Editing a minibinder against bleomycin resistance protein

The target was bleomycin resistance protein from Actinomycetota: MAGLKRVAPIFPVRDLVTALEYYQRLGFTTRQYDGGSYGFASRDGVELHLGVVADHRPELRSSAYLFVDDADELAGEWRSAGVEVHPPQDTDWGQREGAVVDPDGNVLRFGSPLGA

The starting design was an 85-residue minibinder: MSLEELAEAMRRAAKAGDDDELIRLLREFLDSGPSEEEFAREVIKVRAYRKPGKNEELKWKLLDVYVFPTPKAYEKLKEFIRSAR

Backbone model:
Amino acid sequence: MAGLKRVAPIFPVRDLVTALEYYQRLGFTTRQYDGGSYGFASRDGVELHLGVVADHRPELRSSAYLFVDDADELAGEWRSAGVEVHPPQDTDWGQREGAVVDPDGNVLRFGSPLGA
Amino acid sequence: MSLEELAEAMRRAAKAGDDDELIRLLREFLDSGPSEEEFAREVIKVRAYRKPGKNEELKWKLLDVYVFPTPKAYEKLKEFIRSAR
Repeated sequence: MAGLKRVAPIFPVRDLVTALEYYQRLGFTTRQYDGGSYGFASRDGVELHLGVVADHRPELRSSAYLFVDDADELAGEWRSAGVEVHPPQDTDWGQREGAVVDPDGNVLRFGSPLGA
Repeated sequence: MSLEELAEAMRRAAKAGDDDELIRLLREFLDSGPSEEEFAREVIKVRAYRKPGKNEELKWKLLDVYVFPTPKAYEKLKEFIRSAR
């Protein structure tokens, strides 16, 4: 039986360079594929892909949820890097969650276990 | 003004950073009786296009529904829209 290995969400973007610079501010190591229409961002074993779309509209968006060690520490790191962060809040489902929105409207929600 | 024309006007006001006009148009849109789905769809677009303006409460209410689209977040946004002058 075939096995799944990893997942890399693919976020639609309008301008690859701008998007890669944003993810660099979030501490991701980035690279782009030849031709400039596809990019990669990785940090701590988490990988995201960035695909240029020809008819991008900002209201089109994708999202991913990042399970992190400490949502408050990450929020602090990203605010210090000049990123607007939706501050972490306790949720009814056992997570303390924050979020950031990239230049193309894609959302990274992130959370750590309550009490962590 | 048709719902479509009103939605376009809201997006233009958002792009211009004209928060007073945007709030007025959002109120008119809400008063027209949209479904929950119609309201949510247009609010997402408004936040996506919004140039930063002066109204901090509008900023946070829009961000709340954009990242955490819960019924409570939408209720708070609607309350704000109806009470703003």

The target site combined nonpolar strand residues (A99, V101 and V107) with charged neighbors (E97 and R109), a loop carrying E84, H86 and P87, and a stretch from H56 to R61. All structures and binding effects here came from computer models, and none was measured.

Each variant was made from the best design so far, called the working design, and compared with it. Edits always refer to the binder. The starting design had no reliable placement on the target, so its contacts were unknown.

The first variant, D64E+Y66Q+F68M, lengthened an acidic side chain in helix 4 and removed two aromatic rings, one in that helix and one in the following loop. It was predicted to bind worse. Its placement remained uncertain, leaving no contacts to explain why.

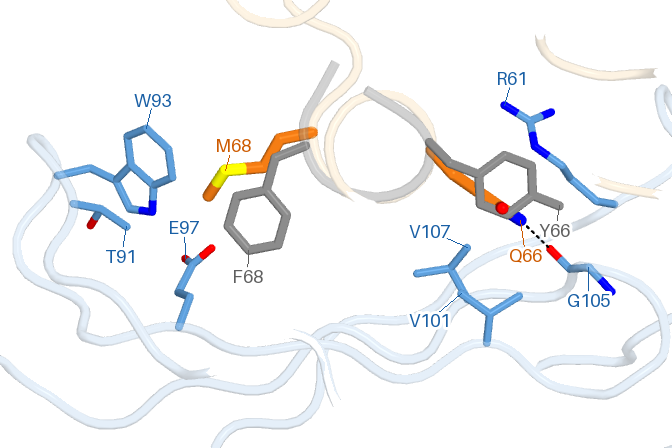
Y66Q+F68M near target R61, W93, E97 and V101, with old side chains in gray, new ones in orange and target residues in blue. These views use one predicted model apiece and draw its polar contacts as dashes; the text follows the consensus of the predictions, so the two can differ.

In helix 3, I44T+A48V made one nonpolar side chain smaller and polar, and another bulkier. The calculation disfavored the pair, and no clear binding mode emerged. Both new residues branch close to the backbone, which helices generally dislike, but so did the original isoleucine.

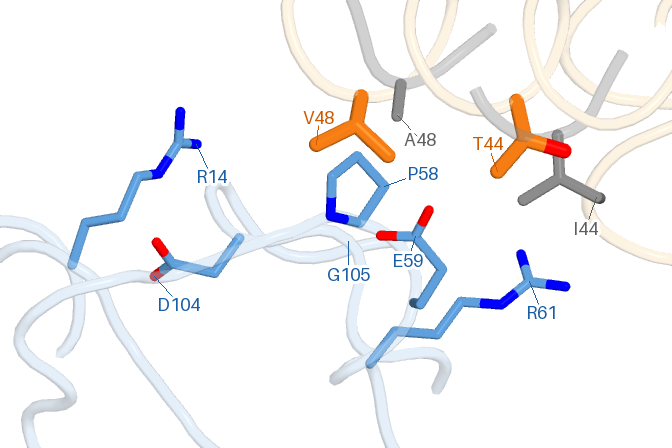
I44T+A48V with target R14, P58, E59, R61 and D104.

L63R put a long, positively charged side chain in place of a leucine in helix 4. This was predicted to diminish binding. The binder still had no settled position, so a preference for nonpolar character here was only a guess.

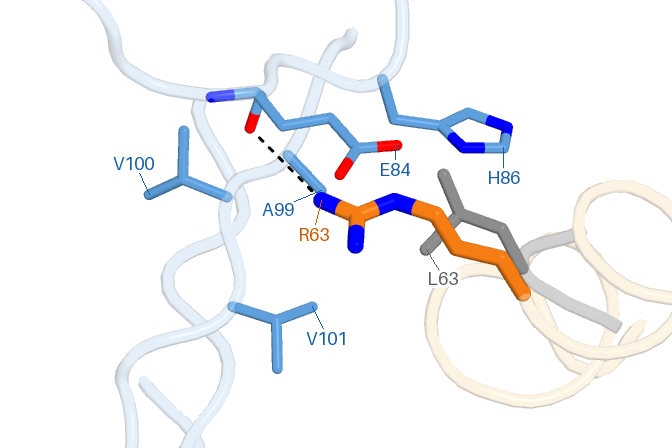
L63R beside target E84, H86, A99 and V101.

L63F+Y66E gave position 63 an aromatic ring while exchanging the ring at 66 for an acid. The variant was predicted to bind worse. With no dependable interface to inspect, the two edits could not be judged separately.

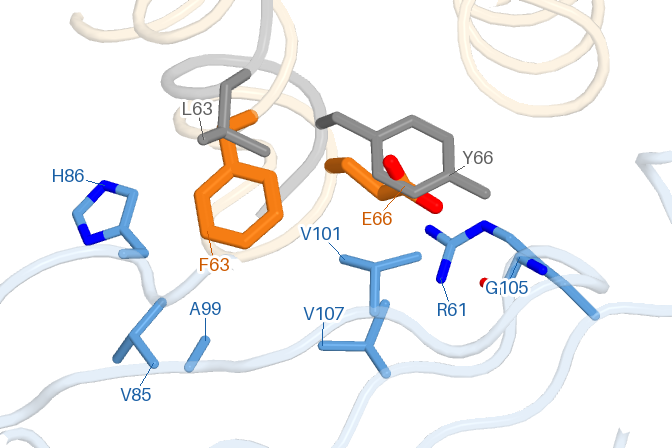
L63F+Y66E near target R61, H86, V101 and V107.

I44E introduced a negative charge in place of the helix 3 isoleucine. It was disfavored by the calculation, again without a trustworthy placement to suggest a reason. The starting sequence remained the working design.

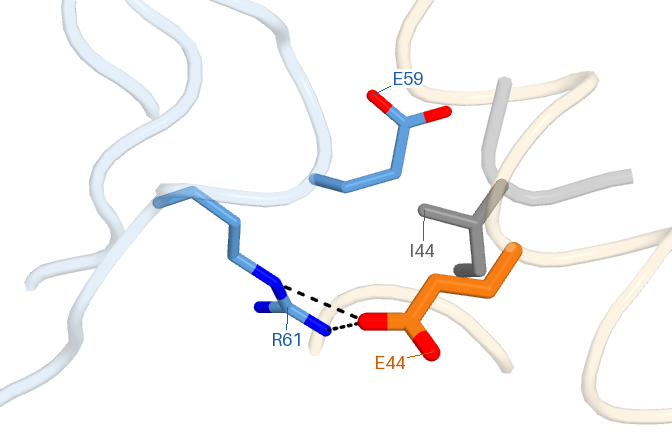
I44E with target E59 and R61.

K45H+D64N replaced a lysine in helix 3 with histidine and an aspartate in helix 4 with its neutral amide counterpart. The pair was predicted to boost binding and became the working design. A defined interface now appeared: binder H45 lay against target P58 and E59 and hydrogen-bonded to E59, while binder N64 touched and hydrogen-bonded to target H86. A polar anchor on each helix may have fixed the orientation, though neither edit was tested alone.

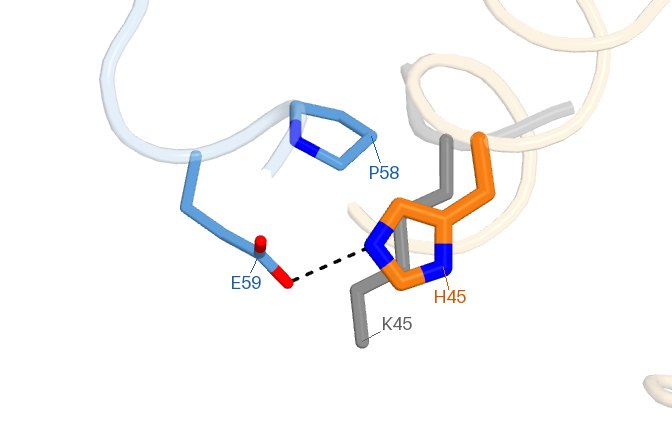
K45H beside target P58 and E59.

I44L changed the branching of a side chain that only grazed target P58 and R61. Predicted binding was essentially unchanged, and the edit was not kept. The leucine rested more fully against target P58, E59 and R61, a reminder that added contact need not bring an advantage.

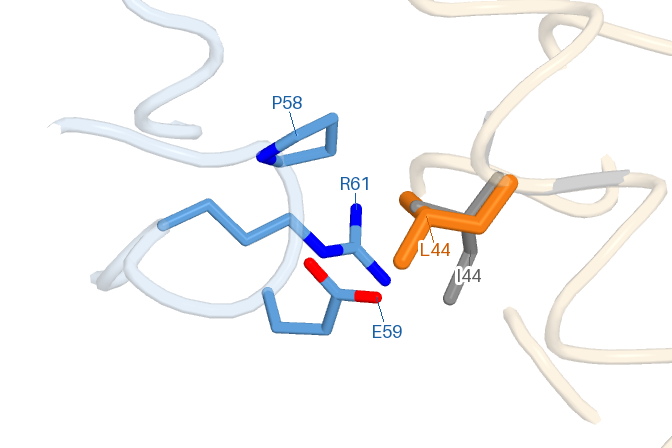
I44L with target P58, E59 and R61.

W60F shrank a helix 4 tryptophan that lightly brushed the target stretch from E84 to P87. The variant was predicted to bind far worse, and it lost its defined placement. Such faint contacts did not explain so large an effect. The bigger ring may have supported the binder's own structure in this sequence.

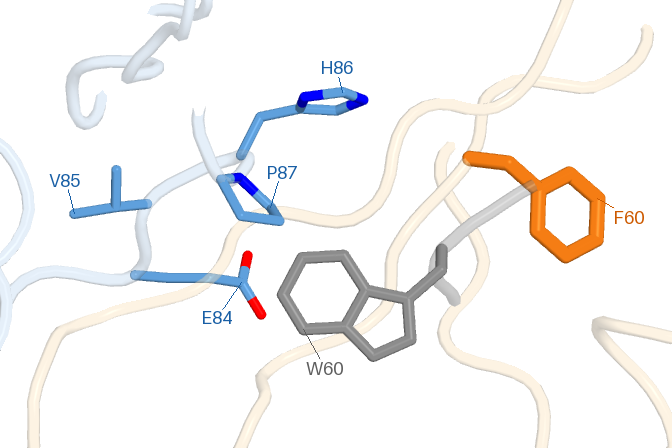
W60F, with the variant overlaid on the earlier design's pose, near target E84, V85, H86 and P87.

R47L+L63I+F68R altered three contacting residues. Binder R47, in helix 3, had formed a salt bridge with target E84 and touched V101; binder L63 had met target H86; and binder F68 had lain against target H86, E97, G98 and R109. The calculation disfavored the combination, which could not be placed reliably. Losing the salt bridge or bringing a positive charge near target R109 could each have contributed.

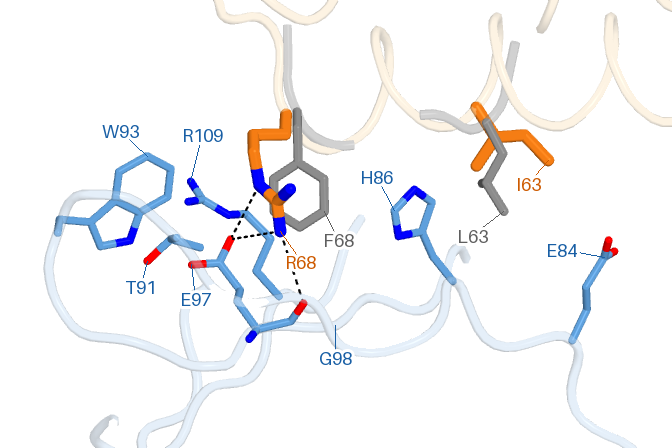
L63I+F68R near target E84, H86, E97 and R109.

R47F+A48M+F68W put large nonpolar groups at two of those positions and at binder A48, which touched target P58. Predicted binding stayed about level, so the working design stood. Binder F47 retained target V101 but lacked the salt bridge, binder M48 additionally reached target D104 and G105, and binder W68 touched target H86 and hydrogen-bonded to E97. Meanwhile, binder N64 and V67 stopped packing against target H86, so gains and losses may have canceled.

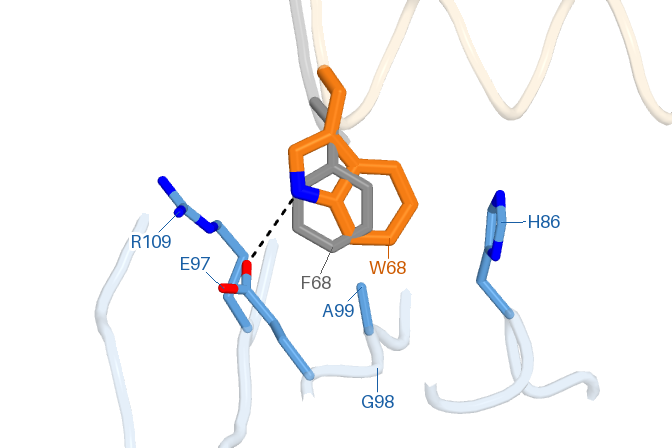
F68W with target H86, E97, G98, A99 and R109.

F68Y added a hydroxyl to the ring that sat against target H86, E97, G98 and R109. The calculation had no real preference, and the edit was set aside. The tyrosine stayed on target H86 and hydrogen-bonded to E97, and binder Y49 reached target R14. Binder N64 and V67 again lost their packing against target H86, possibly offsetting the new bond.

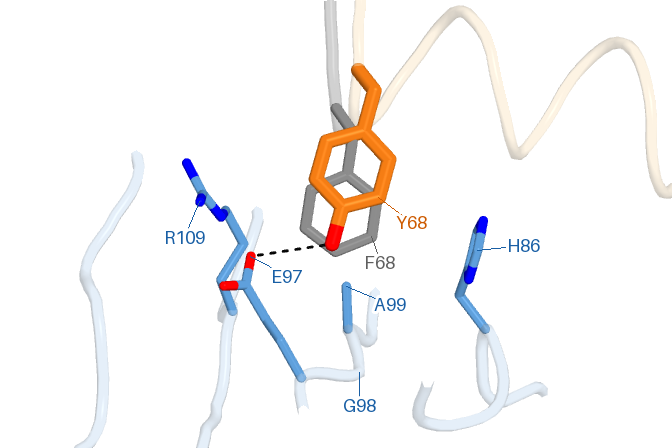
F68Y with target H86, E97, G98, A99 and R109.

K59Q+L63M+V67H reworked helix 4, where K59 formed a salt bridge with target E84, L63 touched target H86, and V67 nestled against target H86, A99 and V107. This was predicted to diminish binding greatly, and no clear interface survived. A polar histidine seemed a poor match for the nonpolar strand surface, although the lost charge pair was another plausible cause.

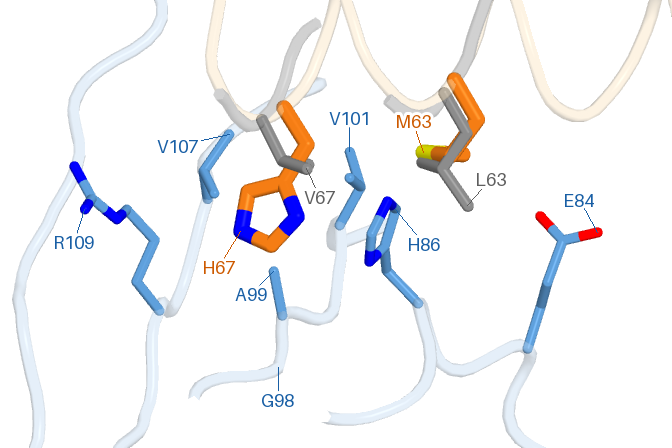
L63M+V67H, with the variant overlaid on the earlier design's pose, near target E84, H86, A99 and V107.

W60V put a small, branched side chain where the tryptophan had made glancing contact with target E84 through P87. The variant was predicted to bind worse and had no clear position on the target. The setback was milder than with the larger phenylalanine, so neither size alone nor the contacts accounted for the results at this position.

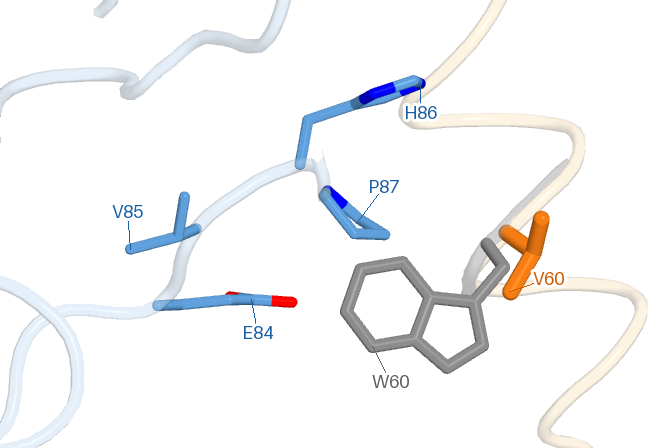
W60V near target E84, V85, H86 and P87.

N64T exchanged the amide that touched and hydrogen-bonded to target H86 for a shorter side chain bearing a hydroxyl. The variant was predicted to bind better and became the working design, with binder H45 retained. Threonine kept the hydrogen bond without the accompanying packing. Perhaps it offered the target histidine a polar partner with less crowding and less flexibility.

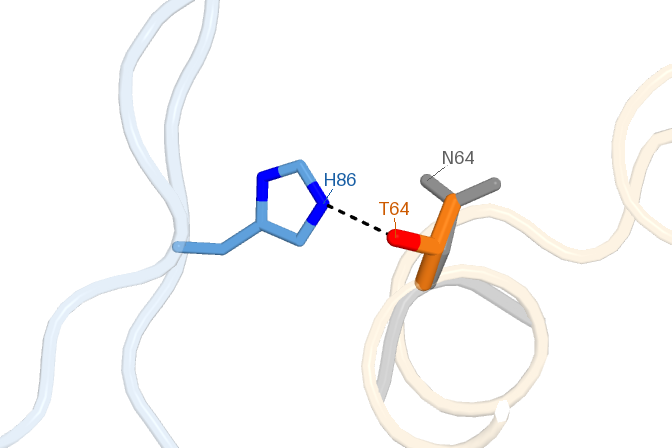
N64T beside target H86.

T64I kept threonine's branched shape but replaced the hydroxyl, its link to target H86, with a larger nonpolar group. The calculation strongly disfavored it, and the binder's position became uncertain. Together with the asparagine and threonine results, this suggested that position 64 needed a compact side chain able to form a hydrogen bond.

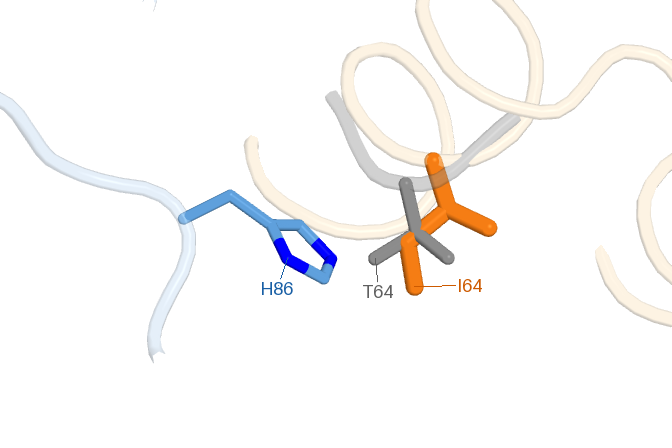
T64I beside target H86.

In R47L+L63Q+Y66N, the outgoing arginine was by now only skimming target E84 and V101, and the outgoing leucine touched target H86. Binder Y66 had lain across target R61, V101, G105 and V107, with a backbone hydrogen bond to R61 and another hydrogen bond to the backbone of G105. The variant was predicted to bind much worse and had no dependable placement. Asparagine probably could not cover the tyrosine's broad footprint, but the other edits may have shared the blame.

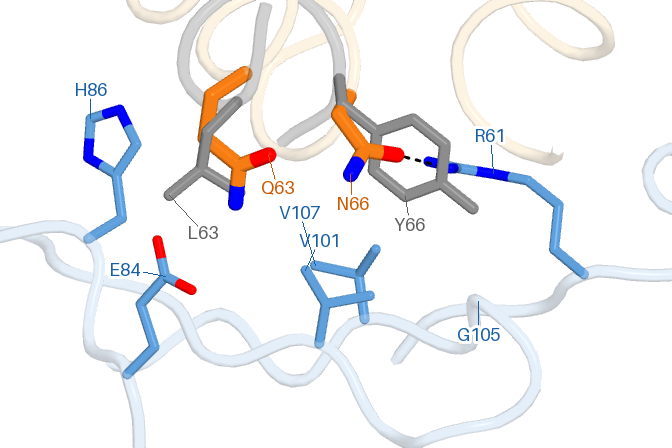
L63Q+Y66N near target R61, H86, V101, G105 and V107.

F68Y was then tried alongside binder T64, where the phenylalanine contacted target H86, E97, G98, A99 and R109. Here it was predicted to boost binding, and it joined the working design. Binder Y68 touched target H86 and E97, hydrogen-bonding to the latter. Binder R47 regained its salt bridge to target E84, and binder Y49 met target R14 and hydrogen-bonded to H56. In exchange, the binder lost the K59 salt bridge, the Y66 backbone bond and the V67 contact with target H86. The hydroxyl may have paid off because threonine at 64 tolerated the rearrangement better than asparagine had.

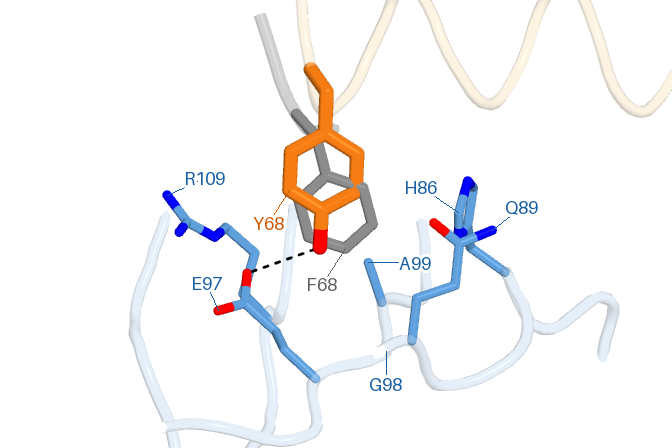
F68Y with target H86, Q89, E97 and R109.

Y49T+L63T placed threonine at two positions. Binder Y49, in the loop after helix 3, had touched target R14, H56, P58 and D104 and hydrogen-bonded to H56, while binder L63 had leaned on target E84 and H86. The calculation disfavored this variant by a wide margin. T49 made no lasting contact, and T63 scarcely reached target H86. Binder R47 also lost its hold on target E84 and V101, although binder W60 gained contact with target H86. Threonine was probably too short to span these gaps.

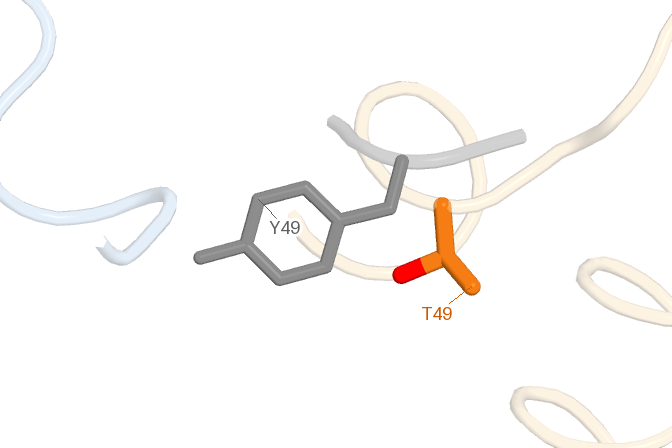
Y49T, with the earlier binder overlaid on the new pose and no target residue near enough to be drawn.

I44L+R47V+W60F changed both contacting helices. Binder I44 had touched target R61, binder R47 had paired with target E84 and touched V101, and binder W60 had rested on target V85 and P87. The calculation favored the trio, which became the working design. Binder L44 spread across target P58, E59 and R61, and binder F60 met target H86 and P87. Binder V47 made no consistent contact, but target E84 found a new salt bridge with binder R50 and packed against binder P52. This reorganization may explain why W60F, strongly disfavored alone, was accommodated here, though no single edit could be credited.

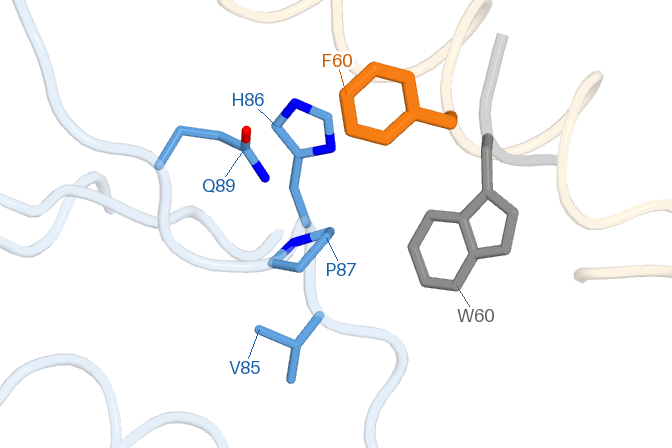
W60F beside target V85, H86, P87 and Q89.

That variant was the best overall, differing from the start by I44L+K45H+R47V+W60F+D64T+F68Y. It had a confidently modelled interface and was predicted to bind far better than the starting design.

Its sequence was: MSLEELAEAMRRAAKAGDDDELIRLLREFLDSGPSEEEFAREVLHVVAYRKPGKNEELKFKLLTVYVYPTPKAYEKLKEFIRSAR

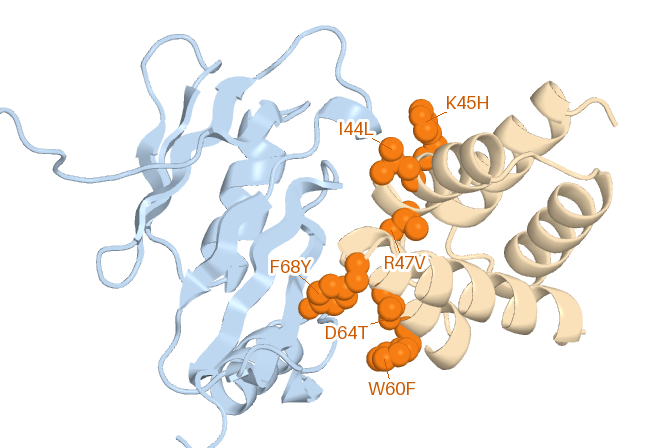
The whole final complex, with the target in pale blue, the binder in pale orange and the side chains that differ from the start as orange spheres.

Against this target, the predictions favored broad packing supported by neutral hydrogen-bonding groups. Around binder helix 3, that meant a nonpolar side chain at 44 against target R61, histidine at 45 bonding to target E59, and tyrosine at 49 reaching target H56. Around helix 4, it meant an aromatic ring at 60, leucine at 63 and a small polar threonine at 64, all beside target H86. Binder Y66 and V67 covered the nonpolar strands, binder Y68 bonded to target E97, and a nearby positive side chain paired with target E84.

The calculation disfavored polar or acidic residues at binder position 44, nonpolar isoleucine at 64, and nonaromatic residues at 60 or 68. It also disfavored every variant that replaced binder Y49, L63, Y66 or V67, though most of these changes came bundled with other edits. The predicted choice of ring at 60 and 68 depended on the rest of the sequence, so an edit set aside once could be worth revisiting after its neighbors changed.